# Changes to a minibinder against a DUF4402 domain-containing protein

Target, a DUF4402 domain-containing protein: MSRPRLVAVLLLGLLVPRPGLSQGVGGSVGIDANVIGPVLTITTLSNLNFGSVPKGVATTVQPTAAGAGAWQIQGSKNANVTITFVLPALLTNIQALPGSTMPVSFGATSARWNRATNNVAGATAFDPSGGTTGKLGPPANPYIYLWIGGTVTPAATAKPGVYTGTIIVTIAYL

Starting binder: MRLEDMRNREQYYEIKDGKKVFYMKDGDGYLRFDPDLDEFVPEKKEVVDELARSGKLRPYTFEMPI

The predicted pose of the binder on its target:
């Protein structure tokens, strides 16, 4: 019965009580299932930073560590969302020499998310390569907090310099 | 981009007068964010298609440097 995509129904709703009221059968029925709330936004709280990485030495930043990347997501209270990533496989030396890269990897527990509060210790671990679903907090805290760590594996012959890459995050209402 | 490249329930935007105007695909239909209502509302497919074909429509994604 209730369908979230009744564009014509929304137009008819302008002549009757606000959308979110429904007609139908069985218990309570509303039109509110057709409303998609505020724009999902994300604020970077900190960049993922591996610090000084000795050549030939794999270095891991846990999502709970100070060097972890972190975001605050804001949107419609109590809404479910999907969180997906495009993860780099390599960091590149900013001096742009050909072949000046180091591998970066993300494992089964390299990311964490938490509903409502900035509490990485209580957060749920997940594999960022597969993404996750999350839930925005209640009206007072309509947030998700998101953390990411990873592992860099420089060759013993890695050239000195600053290595960088980019994580892309996409959030969508379910 | 092309209209068929839009992913369902993902956010896209154009820059109009220095501000983001948001759009999304929702099943077979299209929506635009109305800041006065704080809601996504129906938008004509033709409007979104023109934005996509003219190169004005961009995915709303978040980048983090490492």

All structures and binding outcomes here were predicted by computer, not measured in an experiment.

## D38N

Once D38N was introduced, the predicted interaction with the target stayed about the same. Binder Asp38, in strand 4, lay against target Pro38, and so did Asn38. The two side chains are similar in shape, which suggests that this contact did not need a negative charge. The starting binder remained the best design so far.

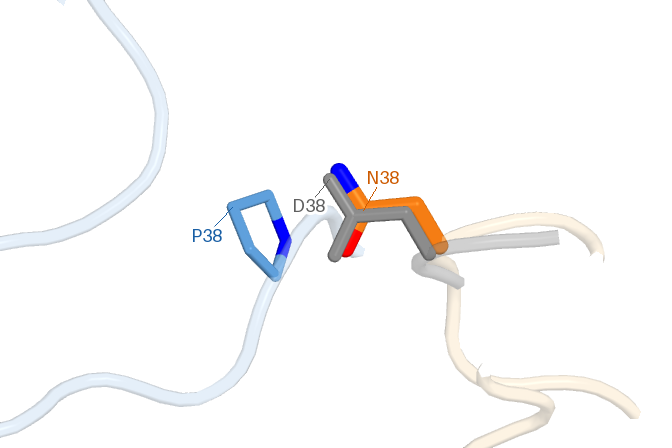
D38N beside target Pro38, with the old side chain in gray, the new one in orange and the target in blue. Here and below, any dashes link polar atoms that lie close in one sampled model; the text goes by what most predictions agree on, which may be fewer bonds.

## E10I, F33S and I66L

If the binder took on E10I, F33S and I66L, its engagement with the target was expected to suffer. Binder Glu10 had touched target Thr170, and Phe33 had covered target Pro38 and Val39. Binder Ile66 had nestled among target Leu48, Phe50, Pro88, Leu91 and Ile167. Leucine branches differently and might fit that hydrophobic pocket less well, but the mutant could not be placed reliably, and no single change could be blamed. It was dropped.

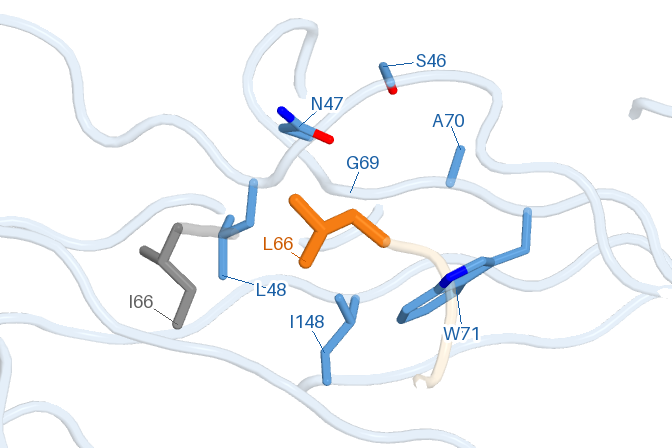
I66L, overlaid on the earlier design's pose, with target Leu48, Trp71 and Ile148.

## D26E, F33V and F40I

The predicted outcome of D26E, F33V and F40I was a loss of engagement. Binder Asp26 had only grazed target Ile36, whereas the rings of Phe33 and Phe40 had covered the target loop at Ile36, Pro38 and Val39. Two smaller, branched side chains may have covered it less well, though the mutant's position was too uncertain to tell. None of the changes was kept.

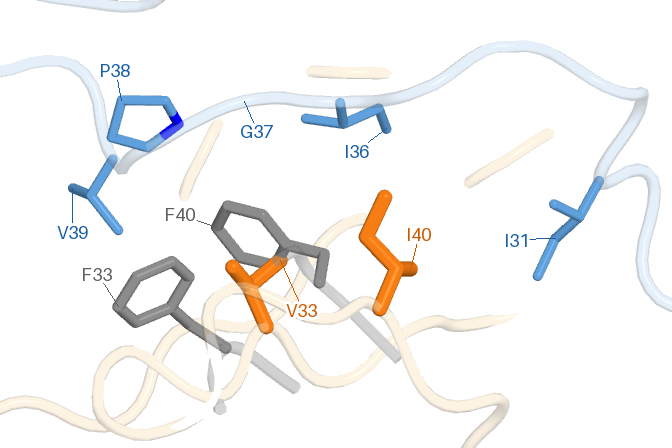
F40I and F33V near target Ile36, Gly37, Pro38 and Val39.

## F33R, E63L and M64Q

Once F33R, E63L and M64Q were introduced, the modelled interaction weakened. In binder strand 5, Glu63 had met target Thr166, while Met64 had reached among target Asn47, Leu48, Gly69, Ala70, Trp71 and Ile167. Glutamine would bring a polar amide into that largely nonpolar site, and Arg33 a charge near target Val39. Either could have mattered, but no dependable complex emerged, and the mutant was set aside.

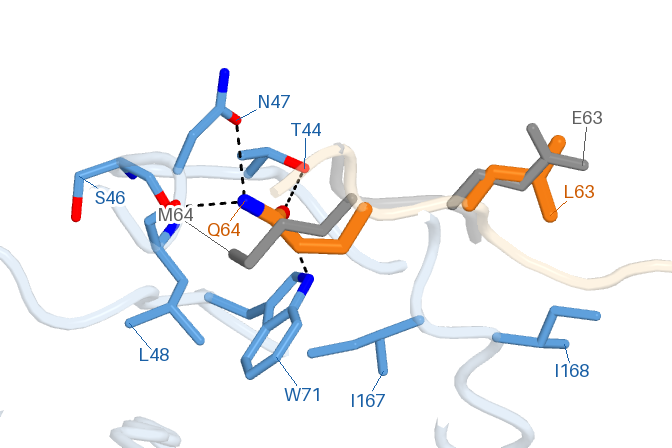
M64Q and E63L with target Asn47, Leu48, Trp71 and Ile167.

## F40Y

With F40Y, the binder's engagement was expected to be preserved. Binder Tyr40, in strand 4, retained both the packing and the backbone hydrogen bond with target Ile36, but lost the contact with target Val39. The added hydroxyl seemed tolerable without offering an advantage, so Phe40 stayed.

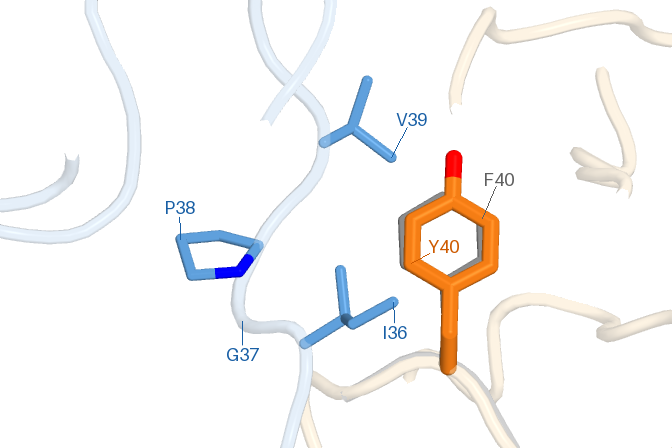
F40Y beside the target loop from Ile36 to Val39.

## F33D

The computed outcome of F33D was essentially no change in engagement. Binder Phe33, in strand 3, had touched target Pro38 and Val39, whereas Asp33 reached only Val39. That a small, charged residue could stand in suggested that the ring was dispensable, and that its removal alone did not explain the earlier losses. The change was not adopted.

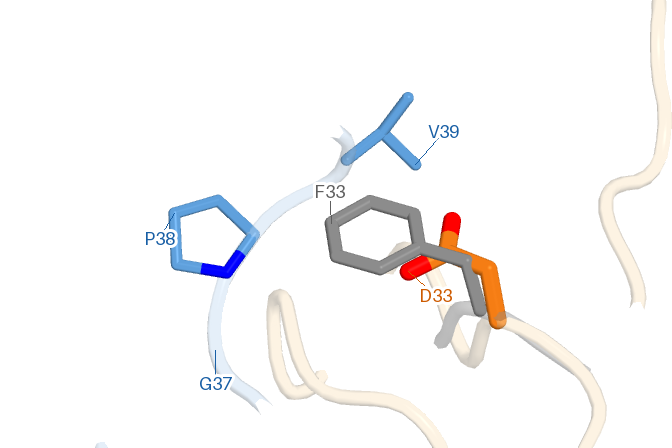
F33D with target Gly37, Pro38 and Val39.

## F33M, E39T and P42Y

Once F33M, E39T and P42Y were introduced, the predicted interaction persisted at about the same strength. Binder Met33 kept the contacts of phenylalanine. Binder Thr39 gave up glutamate's contact with target Val35 and hydrogen-bonded to the backbone of target Ile36 and Gly37. Tyr42 brushed target Asp32 and Asn34, where proline had made no lasting contact.

Binder Asp26 and Leu31 also gained contacts with target Asn34, but binder Phe40 lost its packing and backbone hydrogen bond with target Ile36. These gains and losses may have cancelled, and the starting binder remained the best design so far.

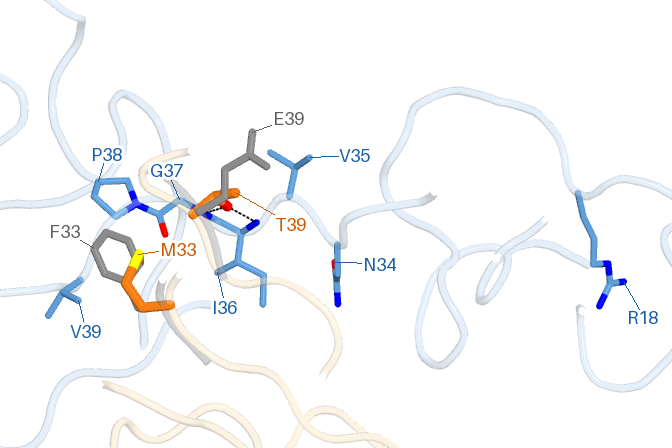
E39T and F33M along the target stretch from Asn34 to Val39.

## Y60V, E63F and P65V

If the binder took on Y60V, E63F and P65V, its engagement was predicted to be impaired. Binder Tyr60, in the loop before strand 5, had skimmed target Val39, Leu40 and Thr41. Binder Glu63 and Pro65 had rested on target Thr166 and Asn47, respectively. The mutant had no trustworthy placement, and the old contacts did not explain the loss. It was discarded.

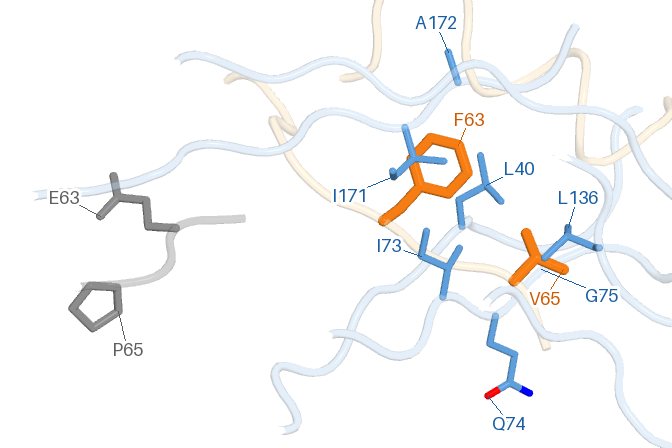
E63F and P65V, superimposed on the earlier design's pose, with target Leu40, Ile73 and Ile171.

## E10L, Y60M and M64L

The modelled outcome of E10L, Y60M and M64L was a loss of engagement. The changes affected the binder's contact with target Thr170, its light touch near target Thr41, and the site beside target Trp71. Leucine is hydrophobic but shorter and less flexible than methionine, so it may have suited that last site poorly. Without a reliable complex this remained conjecture, and the changes were left behind.

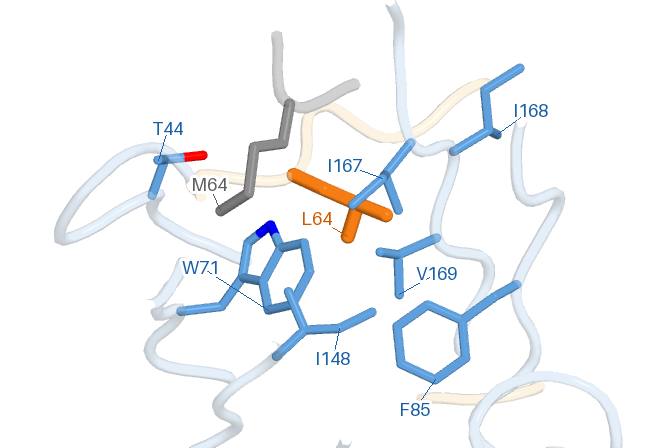
M64L, laid over the earlier design's pose, with target Trp71, Phe85 and Ile167.

## D26N, G29D and F62S

Once D26N, G29D and F62S were introduced, the predicted interaction strengthened greatly. Binder Phe62, in strand 5, had leaned on target Thr41 and Ile42. Ser62 kept the Ile42 contact and the backbone hydrogen bond with target Val169, and added hydrogen bonds to target Thr44 and Trp71. Meanwhile, binder Tyr60 settled against target Thr41 and Ile42 and hydrogen-bonded to the Ile42 backbone.

A plausible reading is that serine supplied a polar partner while freeing room for Tyr60. Binder Asn26 still only grazed target Ile36, and position 29 still made no steady contact. The contacts thus pointed to F62S, but it was never tested alone, so the credit belonged to the set. This mutant became the best design so far.

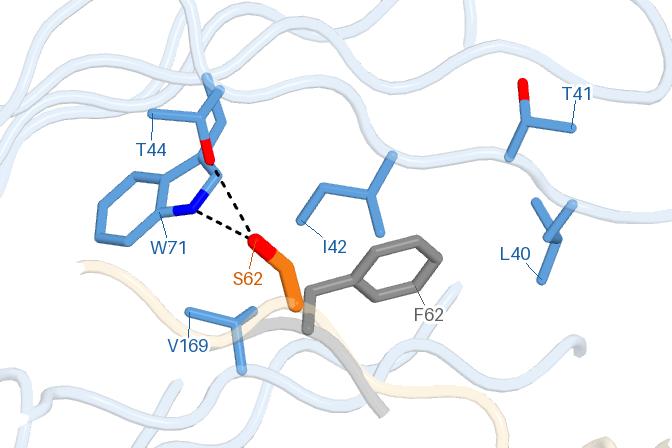
F62S with target Thr41, Ile42, Thr44, Trp71 and Val169.

## F22R, S62V and M64L

If this new binder took on F22R, S62V and M64L, its engagement was expected to be severely impaired. Binder Phe22, in strand 2, had made a nonpolar contact with target Val39, a role less suited to arginine. Valine lacks the hydroxyl that Ser62 offered target Thr44 and Trp71, and Met64 was again replaced. The mutant could not be positioned with confidence, so these possible causes stayed unresolved. It was dropped.

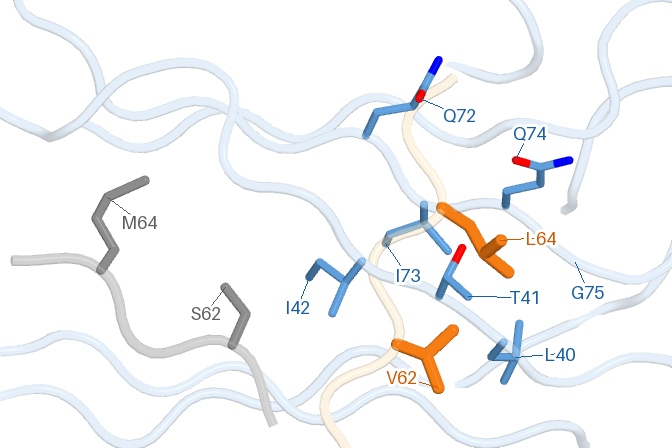
M64L and S62V, overlaid on the earlier design's pose, with target Leu40, Thr41, Ile42 and Ile73.

## F33H

The predicted outcome of F33H was an improvement in engagement. Binder His33 kept the contact with target Val39 and released target Pro38. Aspartate had shown the same pattern in the starting binder without a gain, so contacts alone did not explain the result. Perhaps a compact polar ring suited this spot, or the earlier changes had altered its setting. F33H was carried forward with D26N, G29D and F62S.

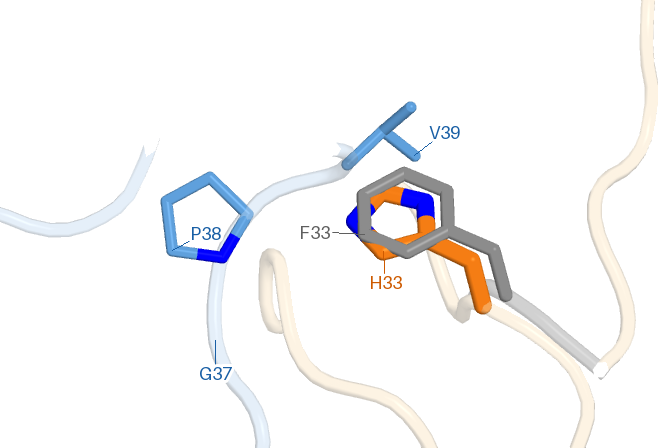
F33H beside target Gly37, Pro38 and Val39.

## Q11L, M24V and M64Q

Once Q11L, M24V and M64Q were introduced, the computed interaction weakened sharply. Binder Gln11, in a loop, had hydrogen-bonded to the backbone of target Leu40, which a leucine side chain cannot do. Binder Val24 might fall short of target Ile36, which methionine had reached, and Gln64 would again put a polar group near target Leu48 and Trp71. No reliable complex was available to check these ideas, and the mutant was not kept.

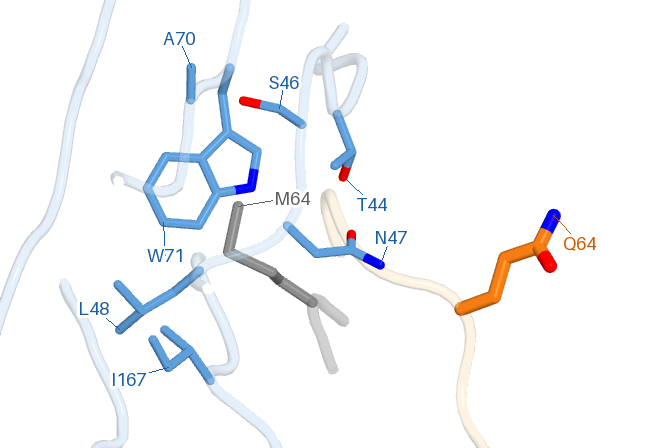
M64Q, superimposed on the earlier design's pose, with target Leu48, Ala70, Trp71 and Ile167.

## E10L

With E10L, the binder's engagement was expected to be impaired. Binder Glu10, in a loop, had sat against target Thr170, whereas Leu10 made only glancing contact with target Thr170 and Ala172. The longer, polar glutamate probably matched this threonine surface better, and it was retained.

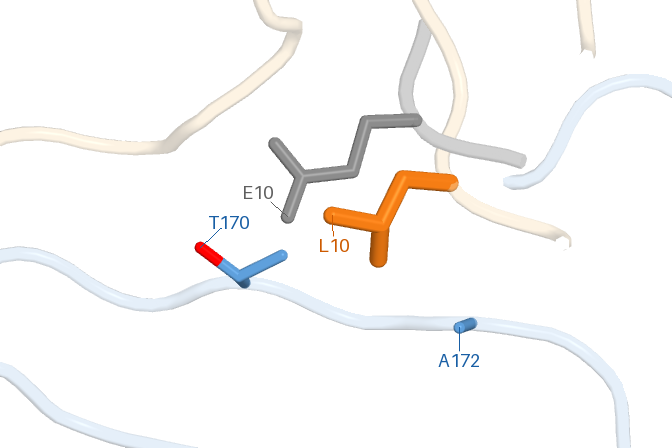
E10L near target Thr170 and Ala172.

## I66S

The modelled outcome of I66S was a large loss of engagement. At the binder's C-terminus, Ser66 still touched target Leu48 and kept the backbone hydrogen bond with target Gly165. However, it lost the packing against target Phe50, Pro88, Leu91, Gly165 and Ile167, and the hydrogen bond to target Thr164. A new contact between binder Glu63 and target Ile168 did not compensate. Small, polar serine most likely left the hydrophobic pocket unfilled, so Ile66 stayed.

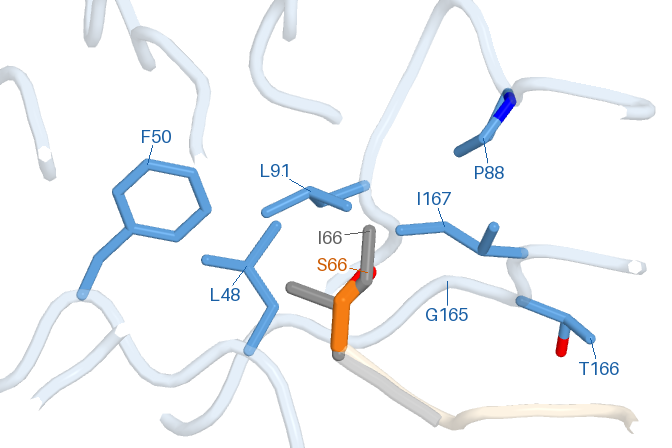
I66S among target Leu48, Phe50, Pro88, Leu91 and Ile167.

## E10L, M64G and I66V

Once E10L, M64G and I66V were introduced, the predicted interaction became far weaker. E10L had already been unfavorable alone. Gly64 removed the binder side chain that had lain against target Trp71, and glycine also tends to destabilize strands. Val66 offered less bulk to the pocket at target Phe50. These costs may have added up, but the mutant's placement was uncertain. It was set aside.

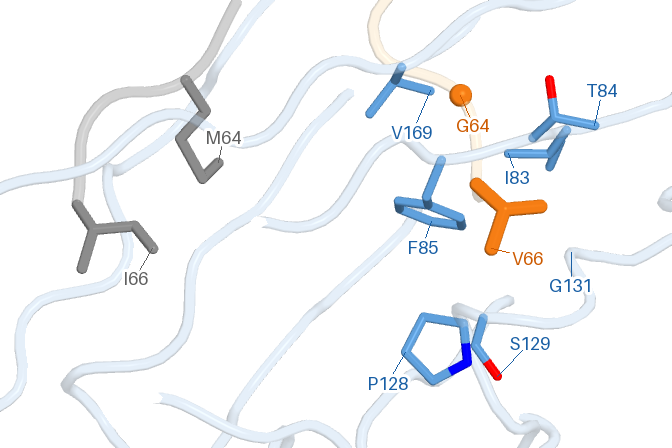
M64G and I66V, laid over the earlier design's pose, with target Ile83, Phe85 and Val169.

## The final design

The best design overall carried D26N, G29D, F33H and F62S. It was predicted to bind far better than the starting binder, and its interface was modelled with confidence.

Final binder: MRLEDMRNREQYYEIKDGKKVFYMKNGDDYLRHDPDLDEFVPEKKEVVDELARSGKLRPYTSEMPI

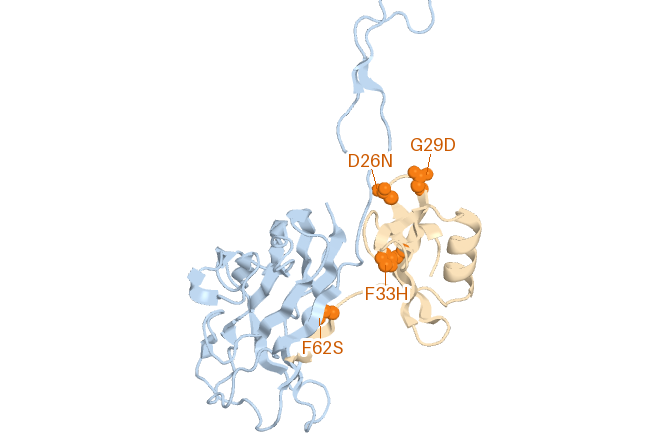
The final complex, with the target in pale blue, the binder in pale orange and the side chains changed from the start as orange spheres.

## What this target wants from a binder

The predictions favored a binder strand whose positions 62, 64 and 66 paired through the backbone with target Val169, Ile167 and Gly165. Position 66 called for a bulky hydrophobic side chain, as I66S showed most directly. Methionine appeared preferable at 64: every mutant replacing it fared worse, although each carried other changes. At 62, the favored design had a small hydroxyl side chain bonding to target Thr44 and Trp71, with binder Tyr60 lying against target Thr41 and Ile42.

A second patch covered the target loop from Val35 to Leu40, using the binder's nonpolar Phe22, Met24 and Phe40 and a hydrogen bond from Gln11. Here the predictions tolerated asparagine at 38, tyrosine at 40 and even aspartate at 33, where histidine gave a gain. Against target Thr170, they preferred glutamate to leucine at binder position 10.

The predictions argued against a small polar residue at 66 and, more tentatively, against replacing Met64, removing the hydrogen-bonding groups of Gln11 or Ser62, or shrinking positions 33 and 40 together.